# A nanobody against a fructose PTS transporter subunit IIA

A methionine on a helix marked the binding site, offering a flexible, nonpolar surface to the CDR3 loop of a 124-residue nanobody. It belonged to the target, fructose PTS transporter subunit IIA from Lachnospiraceae. Every verdict on binding came from a predicted interface, so structures and outcomes alike were computed, not measured.

Target sequence: MLPMINRNCMIRENEPLNKAEIIEKMVNVFHTEGYLNDRDLFHKDILAREEVFSTYIGYGIGLPHGKSDAVKDAGIAVAKLKHPVTWNEASGESVDLILMIAVKAGEGNDLHLQVISKLSRLLMHEDFRDQLKNGDLDELHAVLTEKLS

Starting nanobody: QVQLVESGGGLVQAGGSLRLSCAASRRLSDFFAIAWFRQAPGKEREFVAKIRWDDGSTTYGDSVKGRFTISRDNAEYLVYLQMDSLKPEDTAVYYCAAQGLRLDYNEPALYHYWGQGTQVTVSS

Computed backbone of the complex, before any changes:
């Protein structure tokens, strides 16, 4: 079973991208690291969730997520963006930090809600957000492992 | 620290009305949404109504839609729940809650600050 927090699922993106491009890149990271049984299905499930309502949560942070039969092991992928990406097209709101959550679909399992709830409670705190935004990826891995394990 | 204090609960006959108030110790604009939840004996907390601070939009649970109205005052410290056409099924402890992040879910687990609750009892 792969760990929920994996340093190899954390990237820094220095090129300007759009929302669709960074989502696809993060899906590919999950797949390369063995979190997905079906890359294309997970990609479709994430996009479908995003179409319901943008996952912009405030403070320049996006939280794309989805329950999917394509998920082998639950995980969180992180992208730190040099160039902010519009996350809510209607409002023009942009993100420079993305936390993508992959959770396996399962009857009677609220794991996706538990993960979102725990992460959101941490993200309420400015010092936690600053650690994620200002630290390098090794520091980000350490903080997420400490707080979410 | 954030404090939310509910008031206005009590005993009312079916068909009657009550108005609940939620007083916040901080400006409501510090939050993305303020909501009311309720919990009847032996049941889980149920979403009642939400008002988003950014656009003023409101959302209602199916069981209360058309009967309850959530609103806010201009001073940014009070949220109200006007409850009309009350039914015995509306009997519960009503809680005010606030979201610190924009999480477009009505699940109690995704609200970060909670009041102590106020009892509403609707007699038949």
């Amino acid at each position: 079973m792969l760990p929920m927090i994996n340093r190899n699922c954390m990237i820094r993106e220095n090129e300007p991208l759009n929302k669709a491009e960074i989502i696809e890149k993060m899906v590919n990271v999950f797949h390369t690291e063995g979190y997905l049984n079906d890359r294309d299905l997970f990609h479709k499930d994430i996009l479908a969730r995003e179409e319901v309502f943008s996952t912009y949560i405030g403070y320049g942070i996006g939280l794309p997520h989805g329950k999917s039969d394509a998920v082998k092991d639950a995980g969180i992928a992180v992208a730190k963006l040099k160039h902010p990406v519009t996350w809510n097209e209607a409002s023009g709101e942009s993100v420079d930090l993305i936390l993508m959550i992959a959770v396996k679909a399962g009857e009677g399992n609220d794991l996706h809600l538990q993960v979102i709830s725990k992460l959101s409670r941490l993200l309420m705190h400015e010092d936690f957000r600053d650690q994620l935004k200002n630290g390098d990826l090794d520091e980000l891995h350490a903080v997420l492992t400490e707080k979410l394990s | 620290q954030v404090q939310l204090v509910e008031s206005g609960g009590g005993l009312v006959q079916a068909g009657g009305s009550l108005r609940l108030s939620c007083a916040a110790s901080r400006r409501l604009s510090d939050f993305f949404a303020i909501a009311w939840f309720r919990q009847a004996p032996g049941k889980e907390r149920e979403f009642v109504a939400k008002i988003r601070w950014d656009d003023g939009s409101t959302t209602y649970g199916d069981s209360v839609k058309g009967r309850f109205t959530i609103s806010r005052d201009n001073a940014e410290y009070l949220v109200y729940l006007q409850m009309d056409s009350l039914k015995p099924e509306d009997t519960a402890v009503y809680y005010c809650a606030a979201q610190g992040l924009r999480l477009d879910y009505n699940e109690p687990a995704l609200y970060h600050y909670w009041g102590q609750g106020t009892q509403v009892t609707v007699s038949s």

Numbering ran sequentially along each chain, without an antibody scheme, and residues below are the binder's unless marked as the target's. Each variant was made from, and compared with, the baseline, meaning the best design so far.

## CDR3 along the target's Ile57 loop and Met124 helix

The predicted interaction between the target and the p.Gly100Ser/p.Arg102Gly/p.Ala109Asn variant suffered greatly, and no reliable pose emerged. Arg102 had formed a salt bridge with target Glu93 and lain against target Ile57, the two backbones sharing a hydrogen bond. Gly100 had grazed target Tyr59 and Met124, while the Ala109 backbone had bonded to target Ser117 and Arg121. Glycine at 102 removed the charge and probably loosened the loop, although any of the swaps could have contributed.

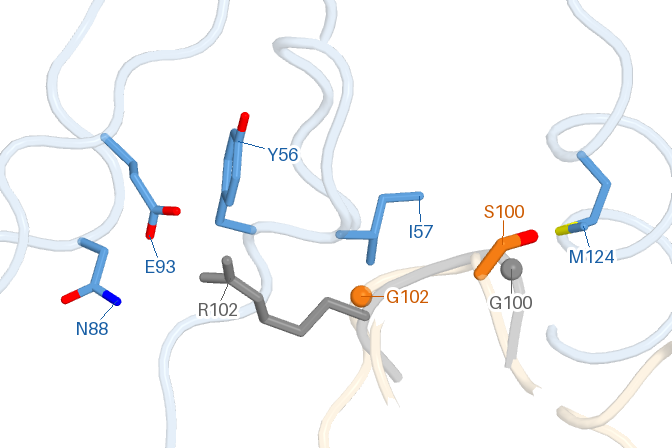
The p.Arg102Gly/p.Gly100Ser swaps overlaid on the earlier pose, with old side chains in gray, new ones in orange, and target Ile57, Glu93 and Met124 in blue. These views use one predicted model apiece and draw its polar contacts as dashes; some don't hold up in repeat predictions, and the text doesn't count them.

Relative to the baseline, p.Gly100Ala/p.Asp104Lys/p.Ala109Leu was predicted to favor complex formation strongly. Ala100 rested on target Met124, which glycine had only brushed, and Lys104 lay against target Phe53 as aspartate had. Leu109 kept the backbone hydrogen bonds and added packing against target Leu113 and Ser117, while His112 gained packing against target Ser120. Fuller nonpolar coverage of the helix plausibly explained the gain, though no swap was isolated. This variant became the baseline.

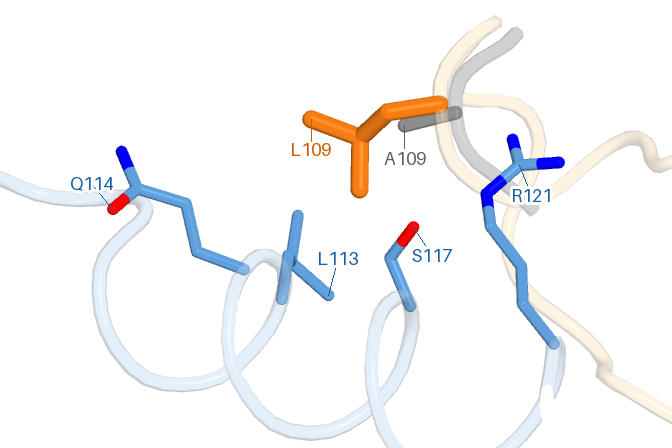
The p.Ala109Leu swap beside target Leu113, Gln114, Ser117 and Arg121.

When p.Leu109Val/p.His112Lys was evaluated for binding, the computed call was strongly unfavorable. The shorter Val109 touched target Ser117 and Arg121 but lost its backbone bonds to them and its reach to target Leu113. His112 had hydrogen-bonded to target Ser120, whereas lysine bonded to the backbone of target Met124. Elsewhere, Ala100 left target Met124, Leu101 left target Leu123, and Phe32 moved from target Tyr59 to target Phe53, suggesting a wider shift of the interface.

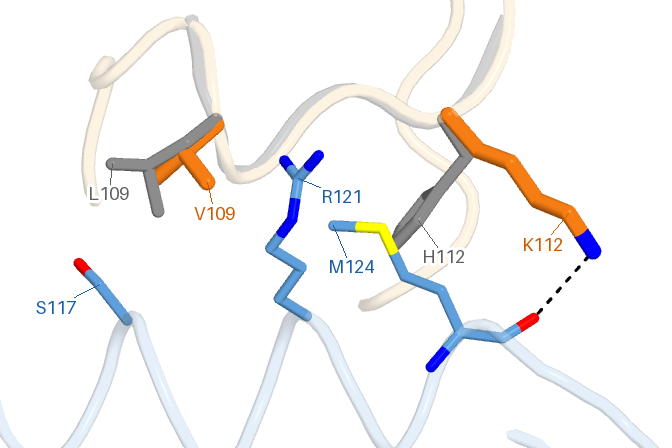
The p.Leu109Val/p.His112Lys swaps near target Ser117, Arg121 and Met124, with the old binder overlaid on the new pose.

Incorporating p.Leu101Ile/p.His112Glu/p.Tyr113Ile was expected to reduce affinity sharply, and the binder could not be placed with confidence. Leu101 had nestled among target Ile57, Tyr59, Ser120, Leu123 and Met124, bridging loop and helix. The rings of His112 and Tyr113 had also leaned on that methionine. Removing both rings while moving the branch at 101 closer to the backbone may have spoiled the fit to this largely hydrophobic patch.

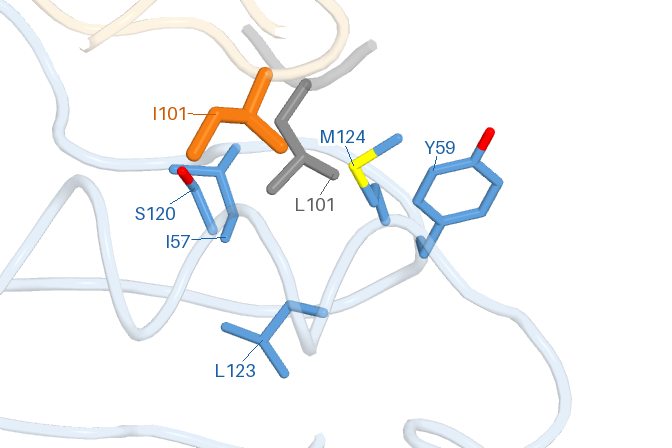
The p.Leu101Ile swap on the earlier pose, among target Ile57, Tyr59, Ser120, Leu123 and Met124.

## The middle of CDR3, from target Arg49 and His65 to Ser117

The modelled interaction with the p.Leu103Ile/p.Glu107Arg variant suffered badly, leaving no dependable pose. Leu103 had only skimmed target Ile57, Ile116 and Ser120, and Glu107 had rested on target Leu113 without a salt bridge. These modest contacts did not explain so large a loss, although altered loop shape or the charge reversal might have.

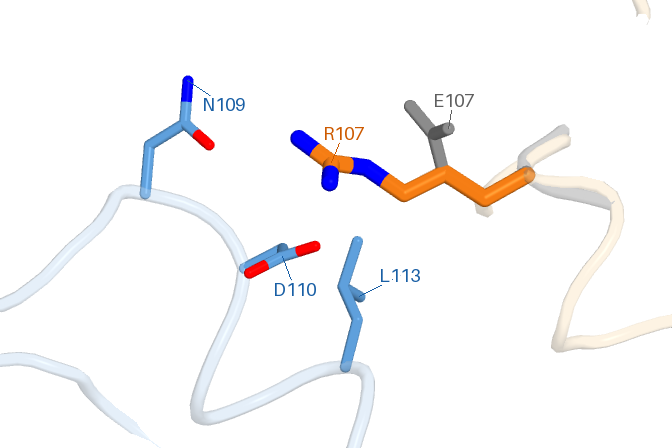
The p.Glu107Arg swap on the earlier pose, near target Asn109, Asp110 and Leu113.

Compared with the baseline, p.Leu103Phe/p.Leu110Gln seemed in the model to disfavor complex formation heavily. The binder adopted a different pose, with Phe103 against target Thr55 and His65. Leu110 had covered target Ile116 and Ser117, but Gln110 merely brushed target Arg49, Phe53 and Ser54. A bulkier ring, a polar amide replacing a hydrophobic helix contact, or both could have displaced the loop.

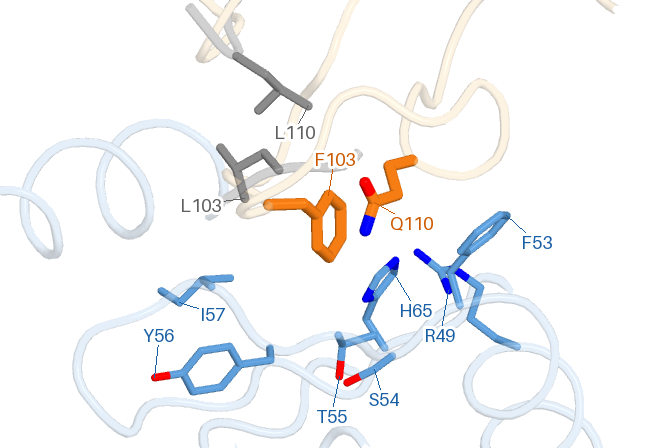
The p.Leu103Phe/p.Leu110Gln swaps with target Arg49, Phe53, Ser54, Thr55 and His65.

For p.Leu103Ile/p.Tyr105Phe, the predicted effect on binding was highly unfavorable, and no convincing complex formed. Tyr105 had hydrogen-bonded to target Arg49 and His65 while packing against target His65 and Leu113. Phenylalanine kept the ring but lacked the hydroxyl, a plausible cause. However, Ile103 had also appeared in an earlier losing variant, so the hydroxyl could not take sole blame.

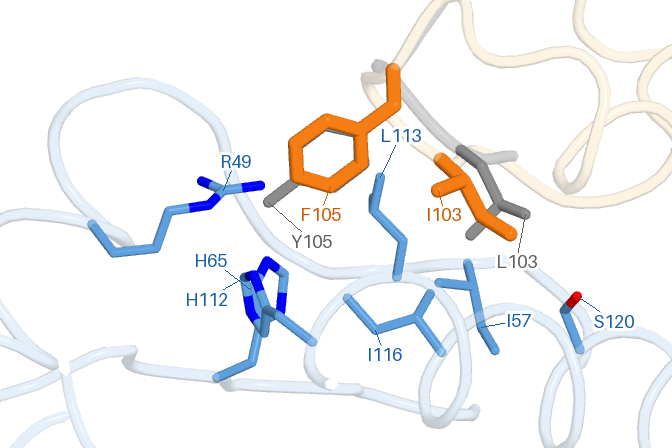
The p.Tyr105Phe/p.Leu103Ile swaps with target Arg49, Ile57, His65, Leu113 and Ile116.

Introducing p.Tyr105Arg/p.Tyr111Phe was predicted to cut affinity steeply, and the pose became uncertain. Arginine at 105 removed the ring that had lain on target His65 and would have brought a positive charge toward target Arg49. Tyr111 had bonded to target Arg121 through its backbone, which needed no hydroxyl, so position 105 was the likelier cause.

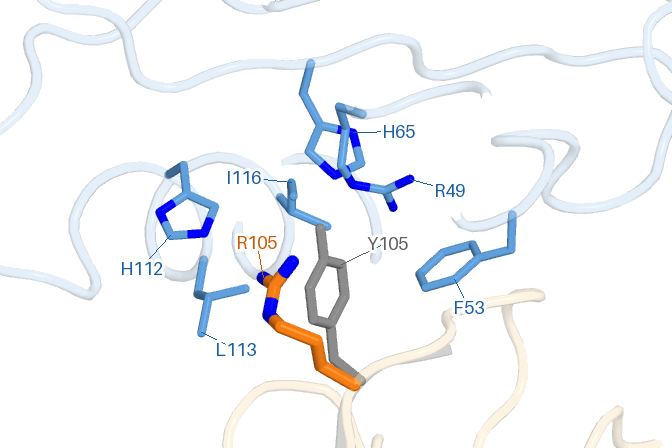
The p.Tyr105Arg swap on the earlier pose, near target Arg49, Phe53, His65 and Leu113.

The computed interaction between the target and the p.Lys104Thr variant benefited. Threonine preserved the contact with target Phe53 and added a hydrogen bond to target Arg49. A short, neutral side chain with a hydroxyl probably suited that arginine better than a positively charged lysine did. This lone swap earned the credit and joined the baseline.

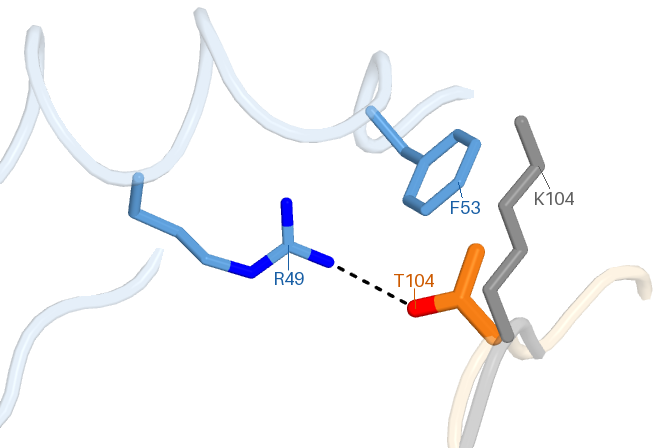
The p.Lys104Thr swap beside target Arg49 and Phe53.

Against that baseline, p.Tyr105Asp/p.Leu109Ile/p.Tyr111Ile was predicted to disfavor complex formation severely, with no trustworthy pose. Aspartate at 105 might have complemented target Arg49, but it lacked the reach and ring with which tyrosine had met target His65 and Leu113. Leu109 and Tyr111 had both bonded to target Arg121 through their backbones, which β-branched isoleucines may have distorted. These effects could not be separated.

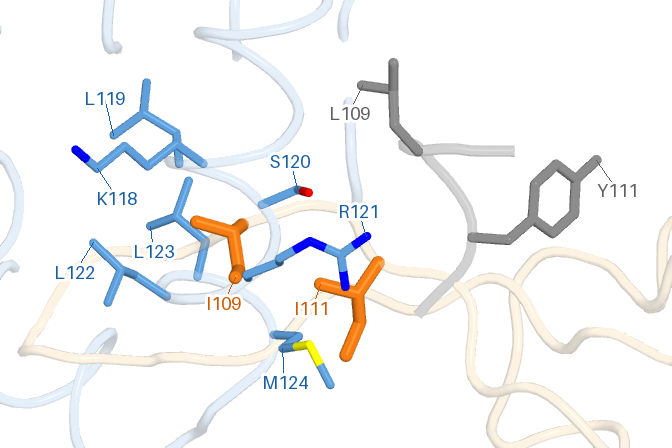
The p.Leu109Ile/p.Tyr111Ile swaps on the earlier pose, along target Lys118 through Met124.

When p.Leu110Ile was assessed, the computed verdict on binding was unfavorable. Isoleucine stayed on target Ser117 but lost target Ile116, and a new contact between Leu109 and target Gln114 did not compensate. Because the two side chains were isomers, shape was the likely explanation: leucine, branching farther from the backbone, apparently reached the helix better.

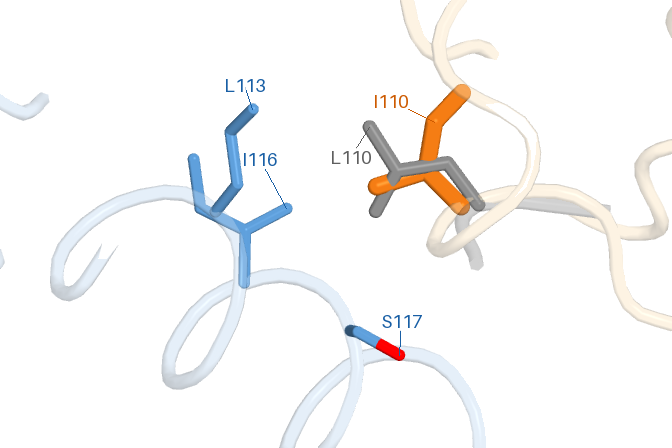
The p.Leu110Ile swap beside target Leu113, Ile116 and Ser117.

## CDR1, CDR2 and the CDR3 contact surface

Incorporating p.Trp53Ile/p.Tyr111Phe was expected to boost affinity, and both swaps entered the baseline. Position 53, in CDR2, made no lasting target contact with either side chain. Phe111 kept the backbone bond to target Arg121, and Leu109 gained packing against target Gln114. The contacts at the swapped positions did not explain the improvement, and neither swap could be credited alone.

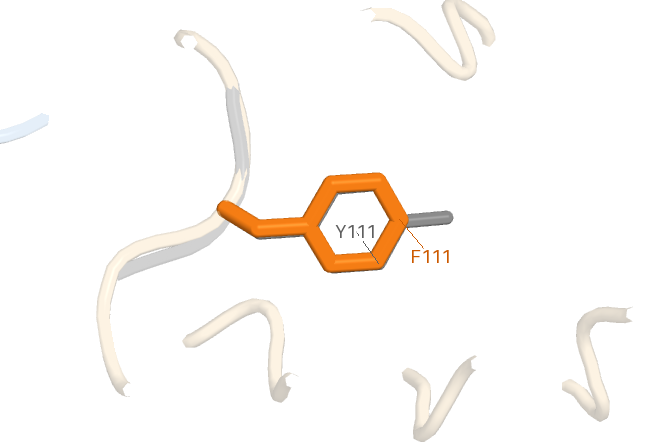
The p.Tyr111Phe swap, with no target residue close enough to draw.

The predicted interaction with the p.Leu101Trp/p.Leu109Gly variant deteriorated greatly, and the binder found no credible placement. Tryptophan was probably too large for the space Leu101 had filled between target Ile57 and Met124. Glycine at 109 removed the side chain that had covered target Leu113, Gln114 and Ser117, and may have loosened a hydrogen-bonded stretch of backbone. Either swap might have sufficed.

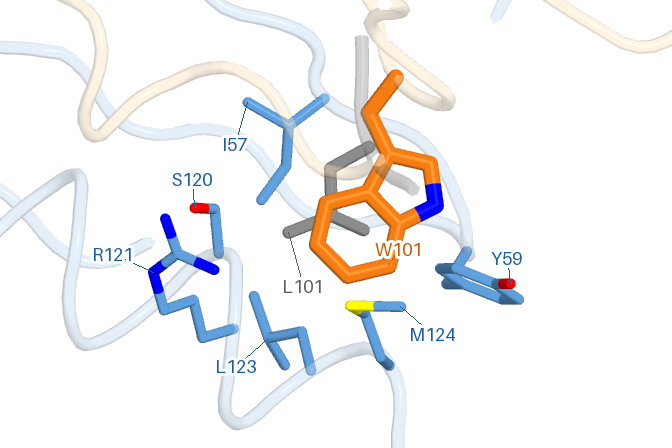
The p.Leu101Trp swap among target Ile57, Tyr59, Ser120, Leu123 and Met124.

Relative to the baseline, p.Phe32Leu/p.Arg102His/p.Thr104Leu appeared in the model to disfavor complex formation strongly, leaving the pose unresolved. Phe32, in CDR1, had lain across target Gly58 and Tyr59. Arg102 had stretched along target Tyr56 and Ile57 and paired with target Glu93, a salt bridge that a shorter, mostly neutral histidine was unlikely to keep. Leucine at 104 had no hydroxyl for target Arg49, so several losses may have combined.

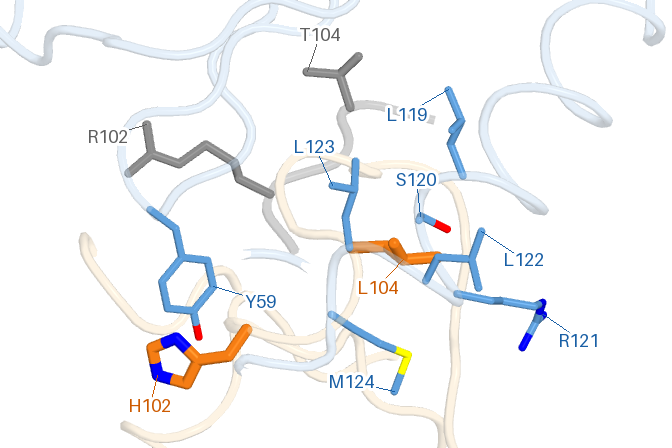
The p.Arg102His/p.Thr104Leu swaps on the earlier pose, with target Tyr59 and Leu119 through Met124.

For p.Thr104Met/p.Tyr105Lys/p.Phe111Tyr, the computed call on binding was unfavorable, and the baseline stood. Met104 still touched target Phe53 but gave up the hydrogen bond to target Arg49. Lys105 only grazed target His112 and Leu113, losing tyrosine's bonds to target Arg49 and His65. Tyr111 retained the backbone bond to target Arg121, so the contacts pointed toward positions 104 and 105 without separating them.

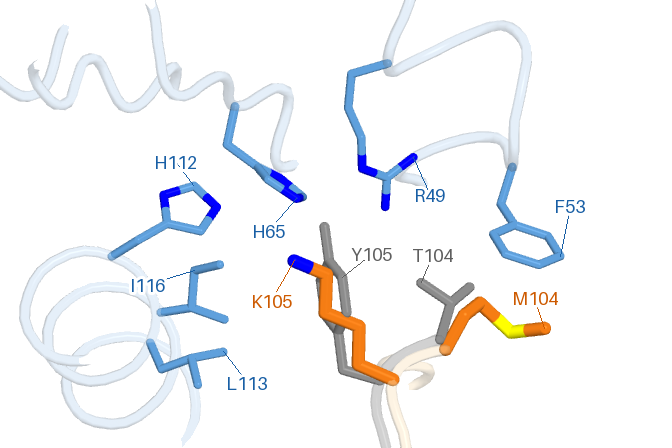
The p.Tyr105Lys/p.Thr104Met swaps with target Arg49, Phe53, His65, His112 and Leu113.

## The whole interface

The best design carried p.Trp53Ile/p.Gly100Ala/p.Asp104Thr/p.Ala109Leu/p.Tyr111Phe. It was predicted to bind far better than the starting nanobody, with a confidently modelled interface.

Final nanobody: QVQLVESGGGLVQAGGSLRLSCAASRRLSDFFAIAWFRQAPGKEREFVAKIRIDDGSTTYGDSVKGRFTISRDNAEYLVYLQMDSLKPEDTAVYYCAAQALRLTYNEPLLFHYWGQGTQVTVSS

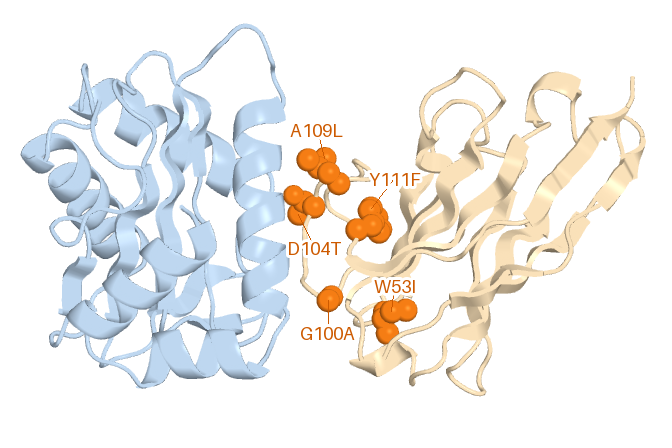
The whole final complex, with the target in pale blue, the binder in pale orange and side chains differing from the start as orange spheres.

The predictions favored a CDR3 that laid well-fitted nonpolar side chains along the target helix: a small alanine at 100 on target Met124, and leucines at 101, 109 and 110. The rings of His112 and Tyr113 helped cover the methionine, with the histidine also bonding to target Ser120, and Phe32 covered target Tyr59. Ile53 and Phe111 were favored as a pair, for unclear reasons.

On the polar side, the predictions favored a long, positive Arg102 for target Glu93, a small hydroxyl-bearing Thr104 for target Arg49, and an aromatic, hydrogen-bonding Tyr105 for target Arg49 and His65. They disfavored variants that replaced Tyr105, shortened Arg102, put lysine or glutamate at 112, or exchanged CDR3 leucines for β-branched, bulky, polar or very small residues. Only the preferences at 104 and 110 rested on single swaps; the rest were inferred from combined swaps and modelled contacts.